# Nanobody mutations against an ATP-dependent DNA helicase

The target is an ATP-dependent DNA helicase.

Target sequence: MAAFKTFLVETMIDNFMAKISSCQTIDGLEELEKYYDKRVKEVELKSSDDIAIRDALAGKRSEFEGDDEEQEEEF

Starting nanobody, numbered sequentially rather than by an antibody scheme: QLQLVESGGGLVQAGGSLRLSCTASGSSDLMGWFRQGPGKEREFVAVILVDLGGTYYVDSVKGRFTISRDNAKNTLYLQMNSLKSEDTAVYYCAAVLFTGGNLYIYWGKGTRVTVSS

Modelled complex:
Amino acid sequence: MAAFKTFLVETMIDNFMAKISSCQTIDGLEELEKYYDKRVKEVELKSSDDIAIRDALAGKRSEFEGDDEEQEEEF
Amino acid sequence: QLQLVESGGGLVQAGGSLRLSCTASGSSDLMGWFRQGPGKEREFVAVILVDLGGTYYVDSVKGRFTISRDNAKNTLYLQMNSLKSEDTAVYYCAAVLFTGGNLYIYWGKGTRVTVSS
């Protein structure tokens, strides 16, 4: 029972992470963000999984938003 | 409360094909097929992510079985080609719903597939 739930959740996460990785447009990314916001309330994710997914989304967004954000490390 | 009705099982010769159907009474996050062969535990066969469209298969059926879904009919399919005697089992449709932080699994009654050599 627990192992089956774990398998399903891991399968969903892997698929979603692959969708993020293969995303090629800002519009596509925004749809993934909306989907995740809607579904995260219904799925019981561990905090580490939620953090990983949100980090992947933010990283992909940075790829689309351009060079200025990558170049500016001001302290 | 989610109802699942399978059909399409039967007797088929090795090398043959069958298509299983499963009609669901409502929405779910994943739908899939499991099977239980004689003297074996129920095993995963294939799953489709309803919203995302991703599909996953157990290794022993890759390239031979195709899971798909008709959203308008709320119907799940399993196309089984190049059937082997090892595929003989009762095939169960399953639907998985995540709601309110809980996971619910709904099972059909199963449809029998017999592959004769």

Every structure and binding effect here is computed, and none is measured.

## Aspartate 51 to valine

Against the target, this mutant is predicted to perform on par with the starting design, which remains the incumbent. Valine rests against the target's Tyr35 as aspartate does, suggesting that the contact needs no charge. The binder's Thr99 loses a hydrogen bond to target Glu42.

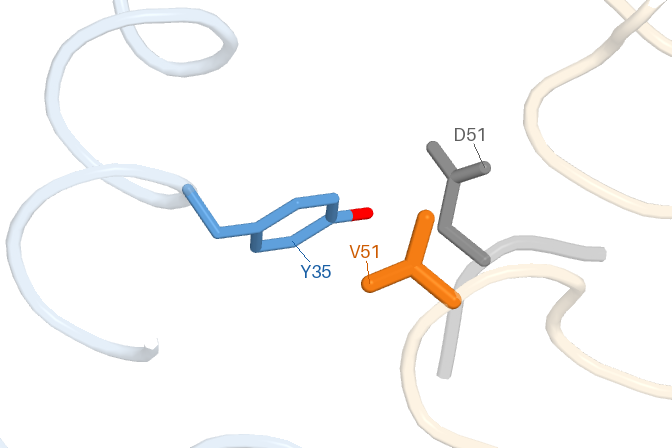
Aspartate 51 to valine beside target Tyr35, with the old side chain gray, the new one orange and the target blue. The close-ups each come from a single predicted structure, whose polar contacts are dashed; some don't hold up in repeat predictions, and the text doesn't count them.

## Leucine 30 to tyrosine

Should the binder carry tyrosine 30, its predicted affinity rises. Leucine contacts only the target's helical Met12, whereas tyrosine also reaches Leu8 and hydrogen-bonds to its backbone. A ring tipped with a hydroxyl probably suits this site by supplying both packing and a polar anchor. This mutant becomes the incumbent.

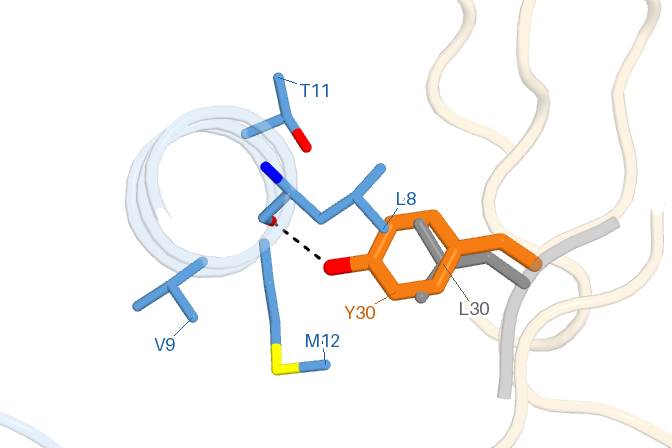
Leucine 30 to tyrosine, with target Leu8, Val9, Thr11 and Met12.

## Aspartate 29 to glycine and tyrosine 56 to aspartate

As a result of these mutations, much predicted affinity is lost. In the incumbent, Asp29 forms a salt bridge with target Arg39, while Tyr56 lies against target Phe7 and Thr11 and bonds to the latter's backbone. The mutant cannot be placed reliably on the target, and either substitution could be responsible.

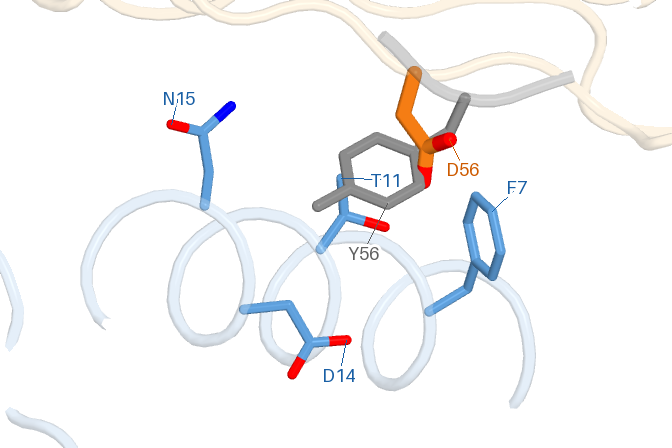
Tyrosine 56 to aspartate, with target Phe7, Thr11, Asp14 and Asn15.

## Glycine 100 to asparagine

Were the binder to take on asparagine 100, the expected result would be essentially unchanged binding. Both residues hydrogen-bond to target Glu42 through their backbone, an interaction that needs no side chain. The incumbent keeps glycine.

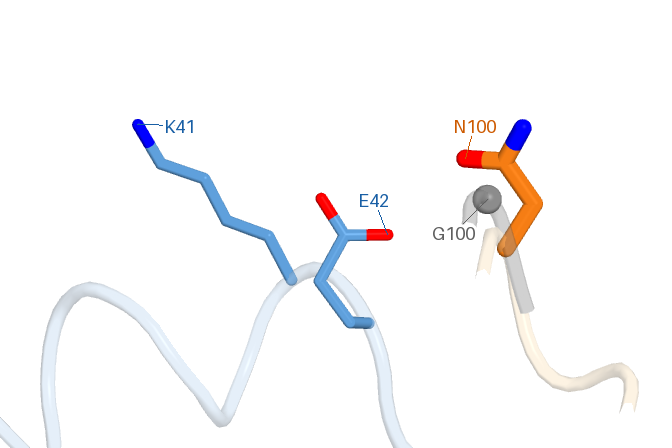
Glycine 100 to asparagine, with target Lys41 and Glu42.

## Aspartate 29 to tryptophan

The tryptophan 29 mutant is predicted to perform worse than the incumbent. It trades the salt bridge with target Arg39 for packing against Met12, Arg39 and Val43, and the binder's Gly100 loses its bond to target Glu42. Although the binder's Asp51 now pairs with that arginine, the new contacts apparently fail to repay the losses.

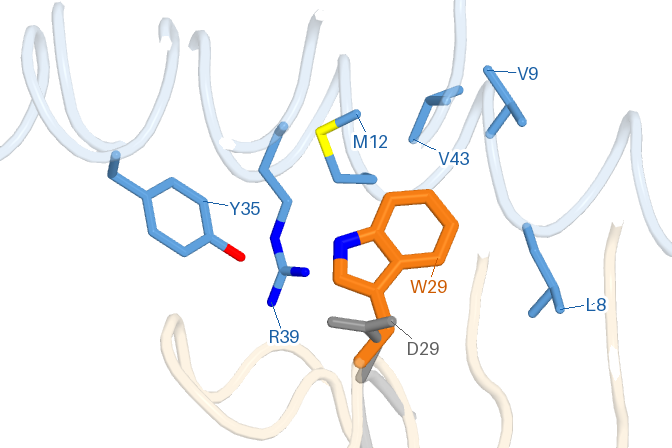
Aspartate 29 to tryptophan, with target residues including Met12, Arg39 and Val43.

## Phenylalanine 98 to leucine

Should the binder carry leucine 98, its modelled affinity holds steady. Leucine keeps the backbone bond to target Arg39 and the contact with Val43, but no longer reaches Lys5 or Val9. A smaller hydrophobic side chain seems sufficient, though the incumbent retains phenylalanine.

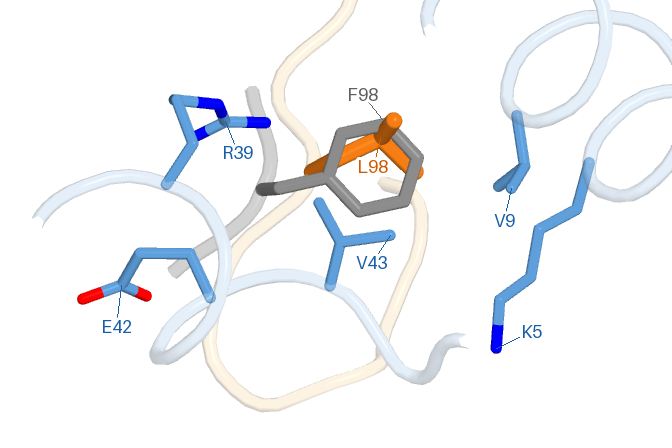
Phenylalanine 98 to leucine, with target Lys5, Val9, Arg39, Glu42 and Val43.

## Glycine 54 to alanine

With alanine 54, predicted affinity is neither gained nor lost. The added methyl group settles against target Asn15, which glycine only grazes. Other contacts around target Met12 and Phe7 shift, with gains and losses that may cancel. Glycine stays.

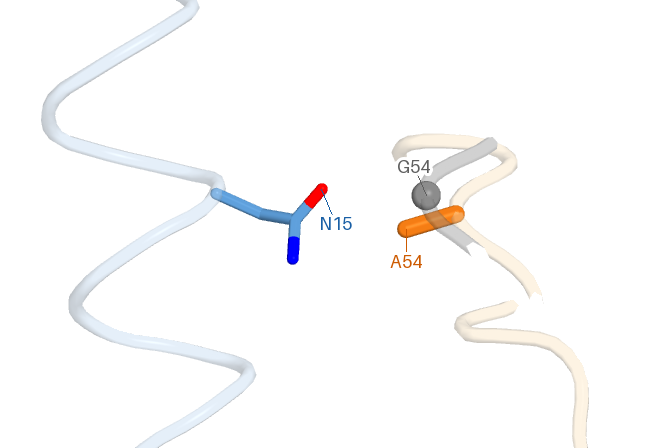
Glycine 54 to alanine beside target Asn15.

## Leucine 49 to aspartate

Were the binder to take on aspartate 49, the computed result would be a loss of binding. Leucine covers the target's Thr11, Met12 and Asn15, while aspartate instead hydrogen-bonds to Tyr35 and pairs with Arg39. The binder's Asp29 also ends up near the like-charged target Glu42. Lost packing and repulsion plausibly outweigh the new polar bonds.

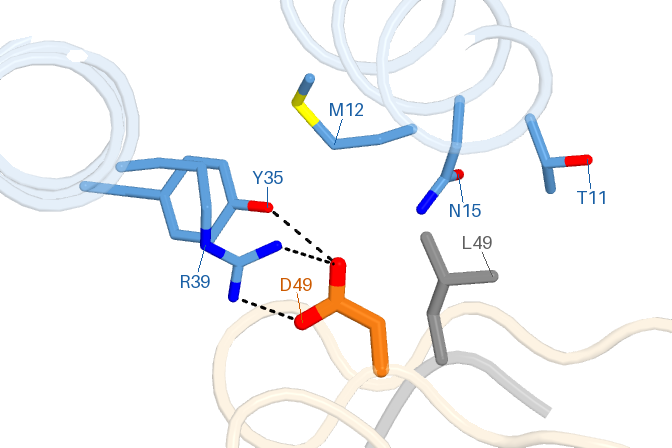
Leucine 49 to aspartate, with target Thr11, Met12, Asn15, Tyr35 and Arg39.

## Glycine 100 to isoleucine and leucine 103 to tyrosine

This double mutant is predicted to perform worse than the incumbent. Ile100 loses the backbone bond to target Glu42, an acid that now lies near the binder's Asp29. Tyr103 preserves the contact with target Lys5 and adds a hydrogen bond to the backbone of Met1. Branched isoleucine may constrain the binder's loop, but the two effects cannot be separated.

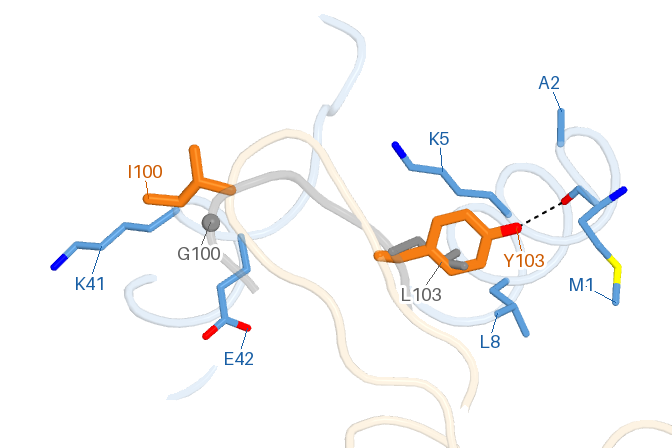
Glycine 100 to isoleucine and leucine 103 to tyrosine, with target residues including Met1, Lys5 and Glu42.

## Aspartate 51 to valine and glycine 100 to arginine

Should the binder carry both mutations, its predicted affinity rises sharply. Val51 still meets target Tyr35, and Arg100 adds a backbone-to-backbone hydrogen bond with target Glu42. The binder's Gly54 and Tyr56 both gain bonds to target Asn15.

Valine alone is neutral in the starting design, which points toward arginine or the combination, although arginine is never tested alone. A more positive binder may suit the target's acidic Glu42 and Glu44, but no new salt bridge appears. Both mutations pass into the incumbent.

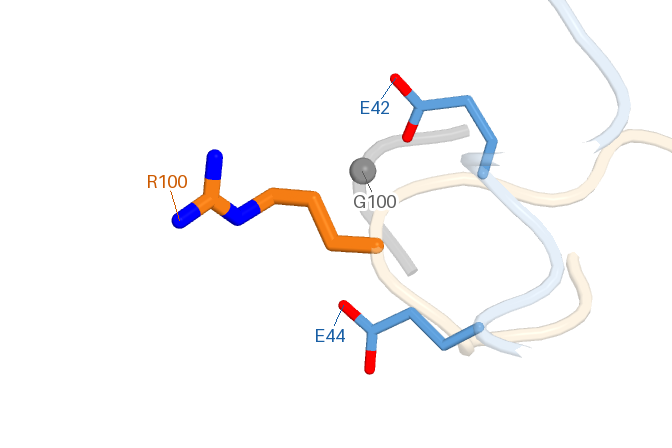
Glycine 100 to arginine, with target Glu42 and Glu44.

## Tyrosine 30 to valine and arginine 100 to histidine

As a result of this pair, computed affinity drops steeply. Val30 only brushes target Leu8, giving up tyrosine's packing on Leu8 and Met12 and its hydrogen bonds to Leu8 and Thr11. His100 loses the backbone-to-backbone bond with target Glu42. Two anchors seem to weaken together, in unknown proportions.

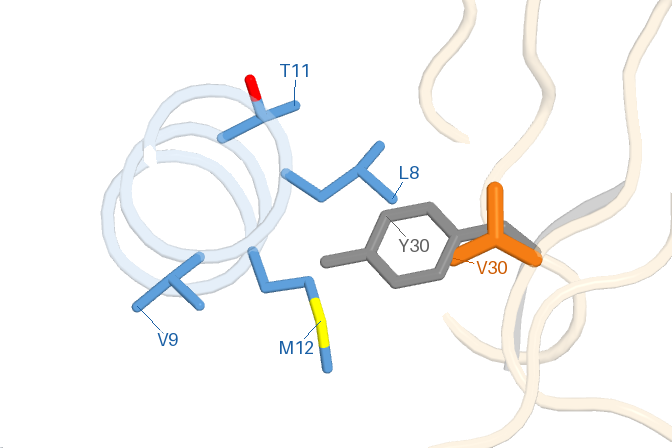
Tyrosine 30 to valine, with target Leu8, Val9, Thr11 and Met12.

## Valine 51 to tyrosine

Were the binder to take on tyrosine 51, the predicted result would be improved binding. Its partner remains target Tyr35, to which an aromatic ring probably offers a broader surface than valine or aspartate can. The binder's neighboring Leu52 also gains contact with target Lys19. This mutant becomes the incumbent.

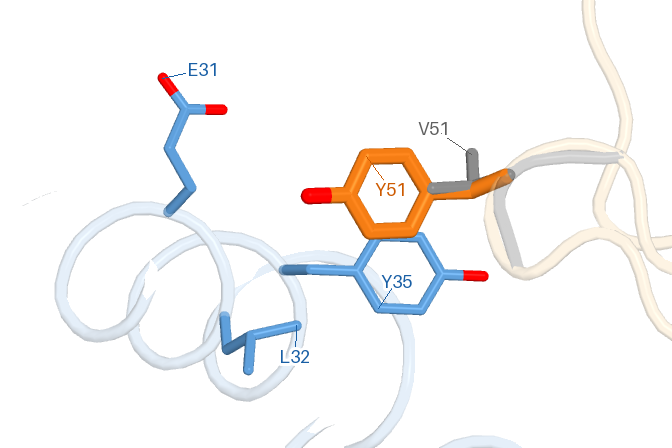
Valine 51 to tyrosine, with target Glu31, Leu32 and Tyr35.

## Leucine 97 to tyrosine and phenylalanine 98 to histidine

Against the target, this mutant is expected to perform worse than the incumbent. Position 97 goes from a marginal contact with target Arg39 to no stable contact. His98 holds on to target Arg39, Glu42 and Val43 but releases Lys5, Leu8 and Val9, and the binder's Ile105 leaves target Phe4. The more polar ring may suit this patch poorly, though Tyr97 could contribute.

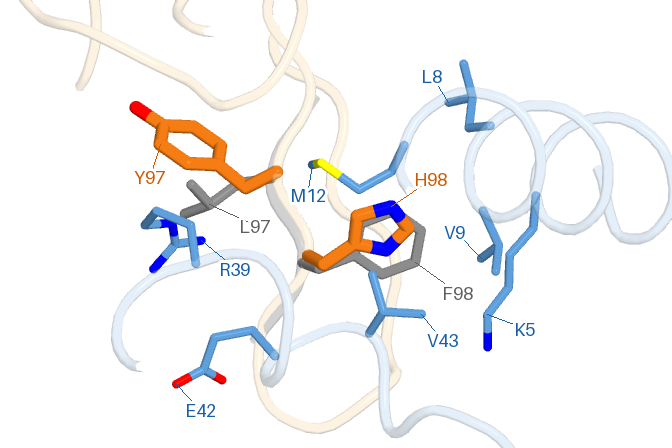
Leucine 97 to tyrosine and phenylalanine 98 to histidine, with target residues including Leu8, Val9, Arg39 and Val43.

## Tyrosine 30 to histidine

Should the binder carry histidine 30, its predicted affinity falls sharply. Histidine still touches target Leu8, but neither bonds to its backbone nor packs against Met12. The binder's Phe98 and Leu103 also lose contact with that leucine. Tyrosine's length and hydroxyl may therefore organize a whole cluster of contacts.

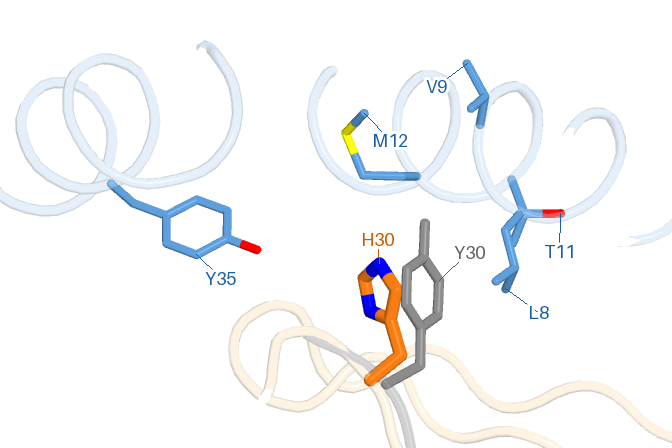
Tyrosine 30 to histidine, with target Leu8, Val9, Thr11, Met12 and Tyr35.

## Threonine 99 to valine

With valine 99, modelled affinity is neither gained nor lost. These similarly shaped residues both only skim target Glu42, so the hydroxyl appears dispensable. The incumbent keeps threonine.

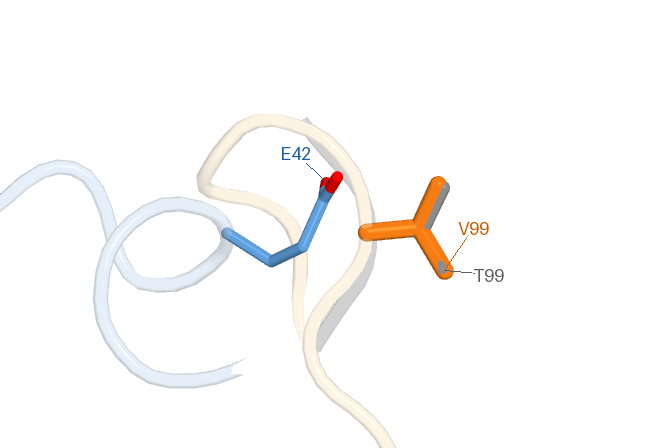
Threonine 99 to valine beside target Glu42.

## Glycine 101 to glutamine

Were the binder to take on glutamine 101, the expected result would be weaker binding. Glutamine retains the backbone bonds to target Lys5 and Glu42 and adds packing against Val43 and Glu44. However, the binder's Arg100 loses its backbone-to-backbone bond with target Glu42, and Leu103 leaves target Leu8. Accommodating a side chain here probably disturbs the loop.

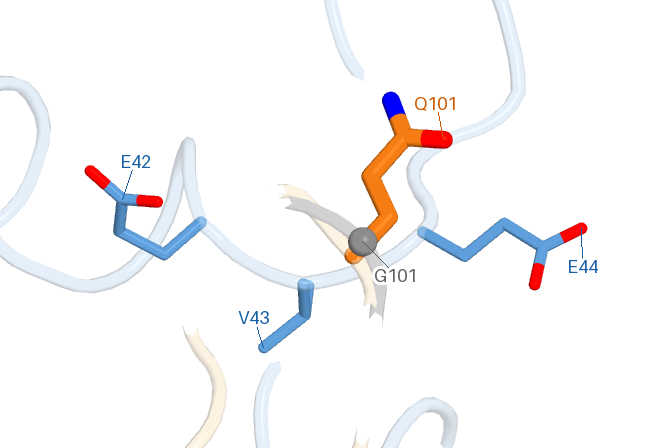
Glycine 101 to glutamine, with target Glu42, Val43 and Glu44.

## Glycine 54 to serine

The serine 54 mutant is predicted to perform worse than the incumbent. Serine touches and hydrogen-bonds to target Asn15, replacing glycine's backbone bond, while the binder's Leu52 and Leu103 lose target Tyr35 and Leu8, respectively. Since alanine is tolerated in an earlier incumbent, these rearrangements are a likelier cause than size alone.

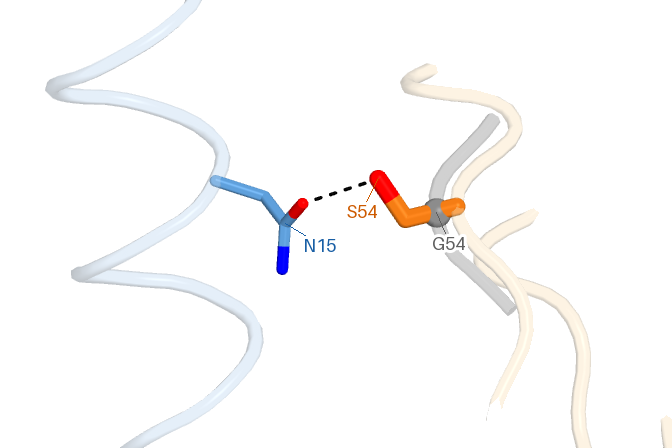
Glycine 54 to serine beside target Asn15.

## Leucine 52 to glutamine and phenylalanine 98 to asparagine

Should the binder carry both amides, its computed affinity falls steeply. Gln52 gains hydrogen bonds to target Asn15 and Tyr35 but loses Phe16. Asn98 retains only target Val43, surrendering phenylalanine's other packing and the backbone bond to Arg39. Polar groups seem poor replacements for these hydrophobic contacts, although neither mutation is isolated.

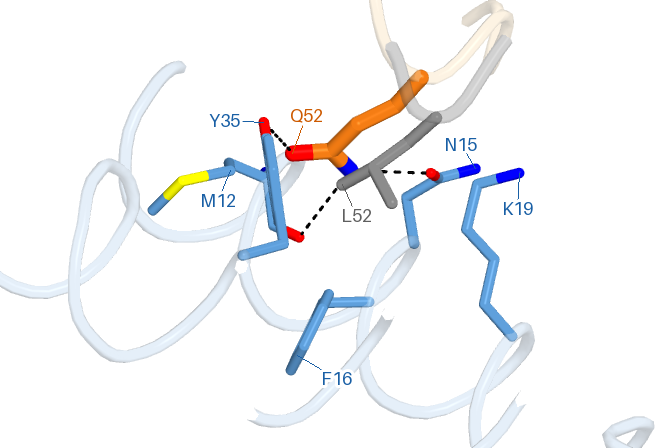
Leucine 52 to glutamine, with target Met12, Asn15, Phe16, Lys19 and Tyr35.

## The final design and what the predictions favor

The best design carries leucine 30 to tyrosine, aspartate 51 to tyrosine (by way of valine) and glycine 100 to arginine. It is predicted to bind far better than the start, with a confidently modelled interface.

Final sequence: QLQLVESGGGLVQAGGSLRLSCTASGSSDYMGWFRQGPGKEREFVAVILVYLGGTYYVDSVKGRFTISRDNAKNTLYLQMNSLKSEDTAVYYCAAVLFTRGNLYIYWGKGTRVTVSS

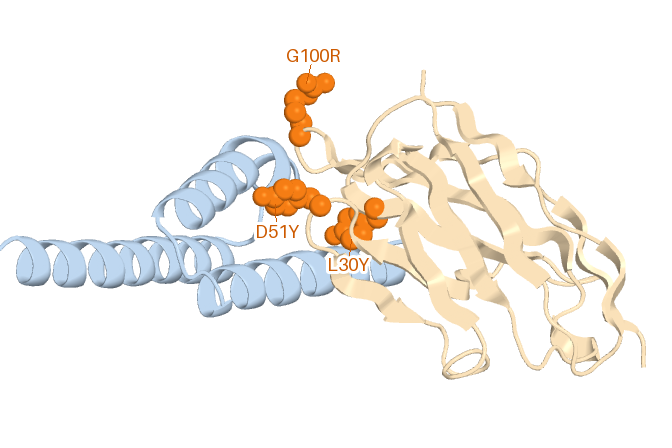
The final complex, with the target pale blue, the binder pale orange and side chains that differ from the start as orange spheres.

The predictions favor aromatic and hydrophobic side chains against this largely helical site. On the binder, that means tyrosine 30 against target Leu8 and Met12, tyrosine 51 against target Tyr35, and leucine 49 against target Thr11 and Asn15. Position 98 accepts phenylalanine or leucine beside target Val43. The binder's Leu52 and Tyr56 also appear worth keeping, though the evidence comes from double mutants.

Among polar contacts, the predictions favor the binder's Asp29 paired with target Arg39, Gly54 bonded to target Asn15, and Arg100 and Gly101 holding target Glu42 through their backbones. Position 99 takes threonine or valine alike.

They disfavor shorter residues at binder position 30, polar replacements for hydrophobic contacts, acids brought near target Glu42, and side chains that gain contacts at the expense of existing backbone hydrogen bonds.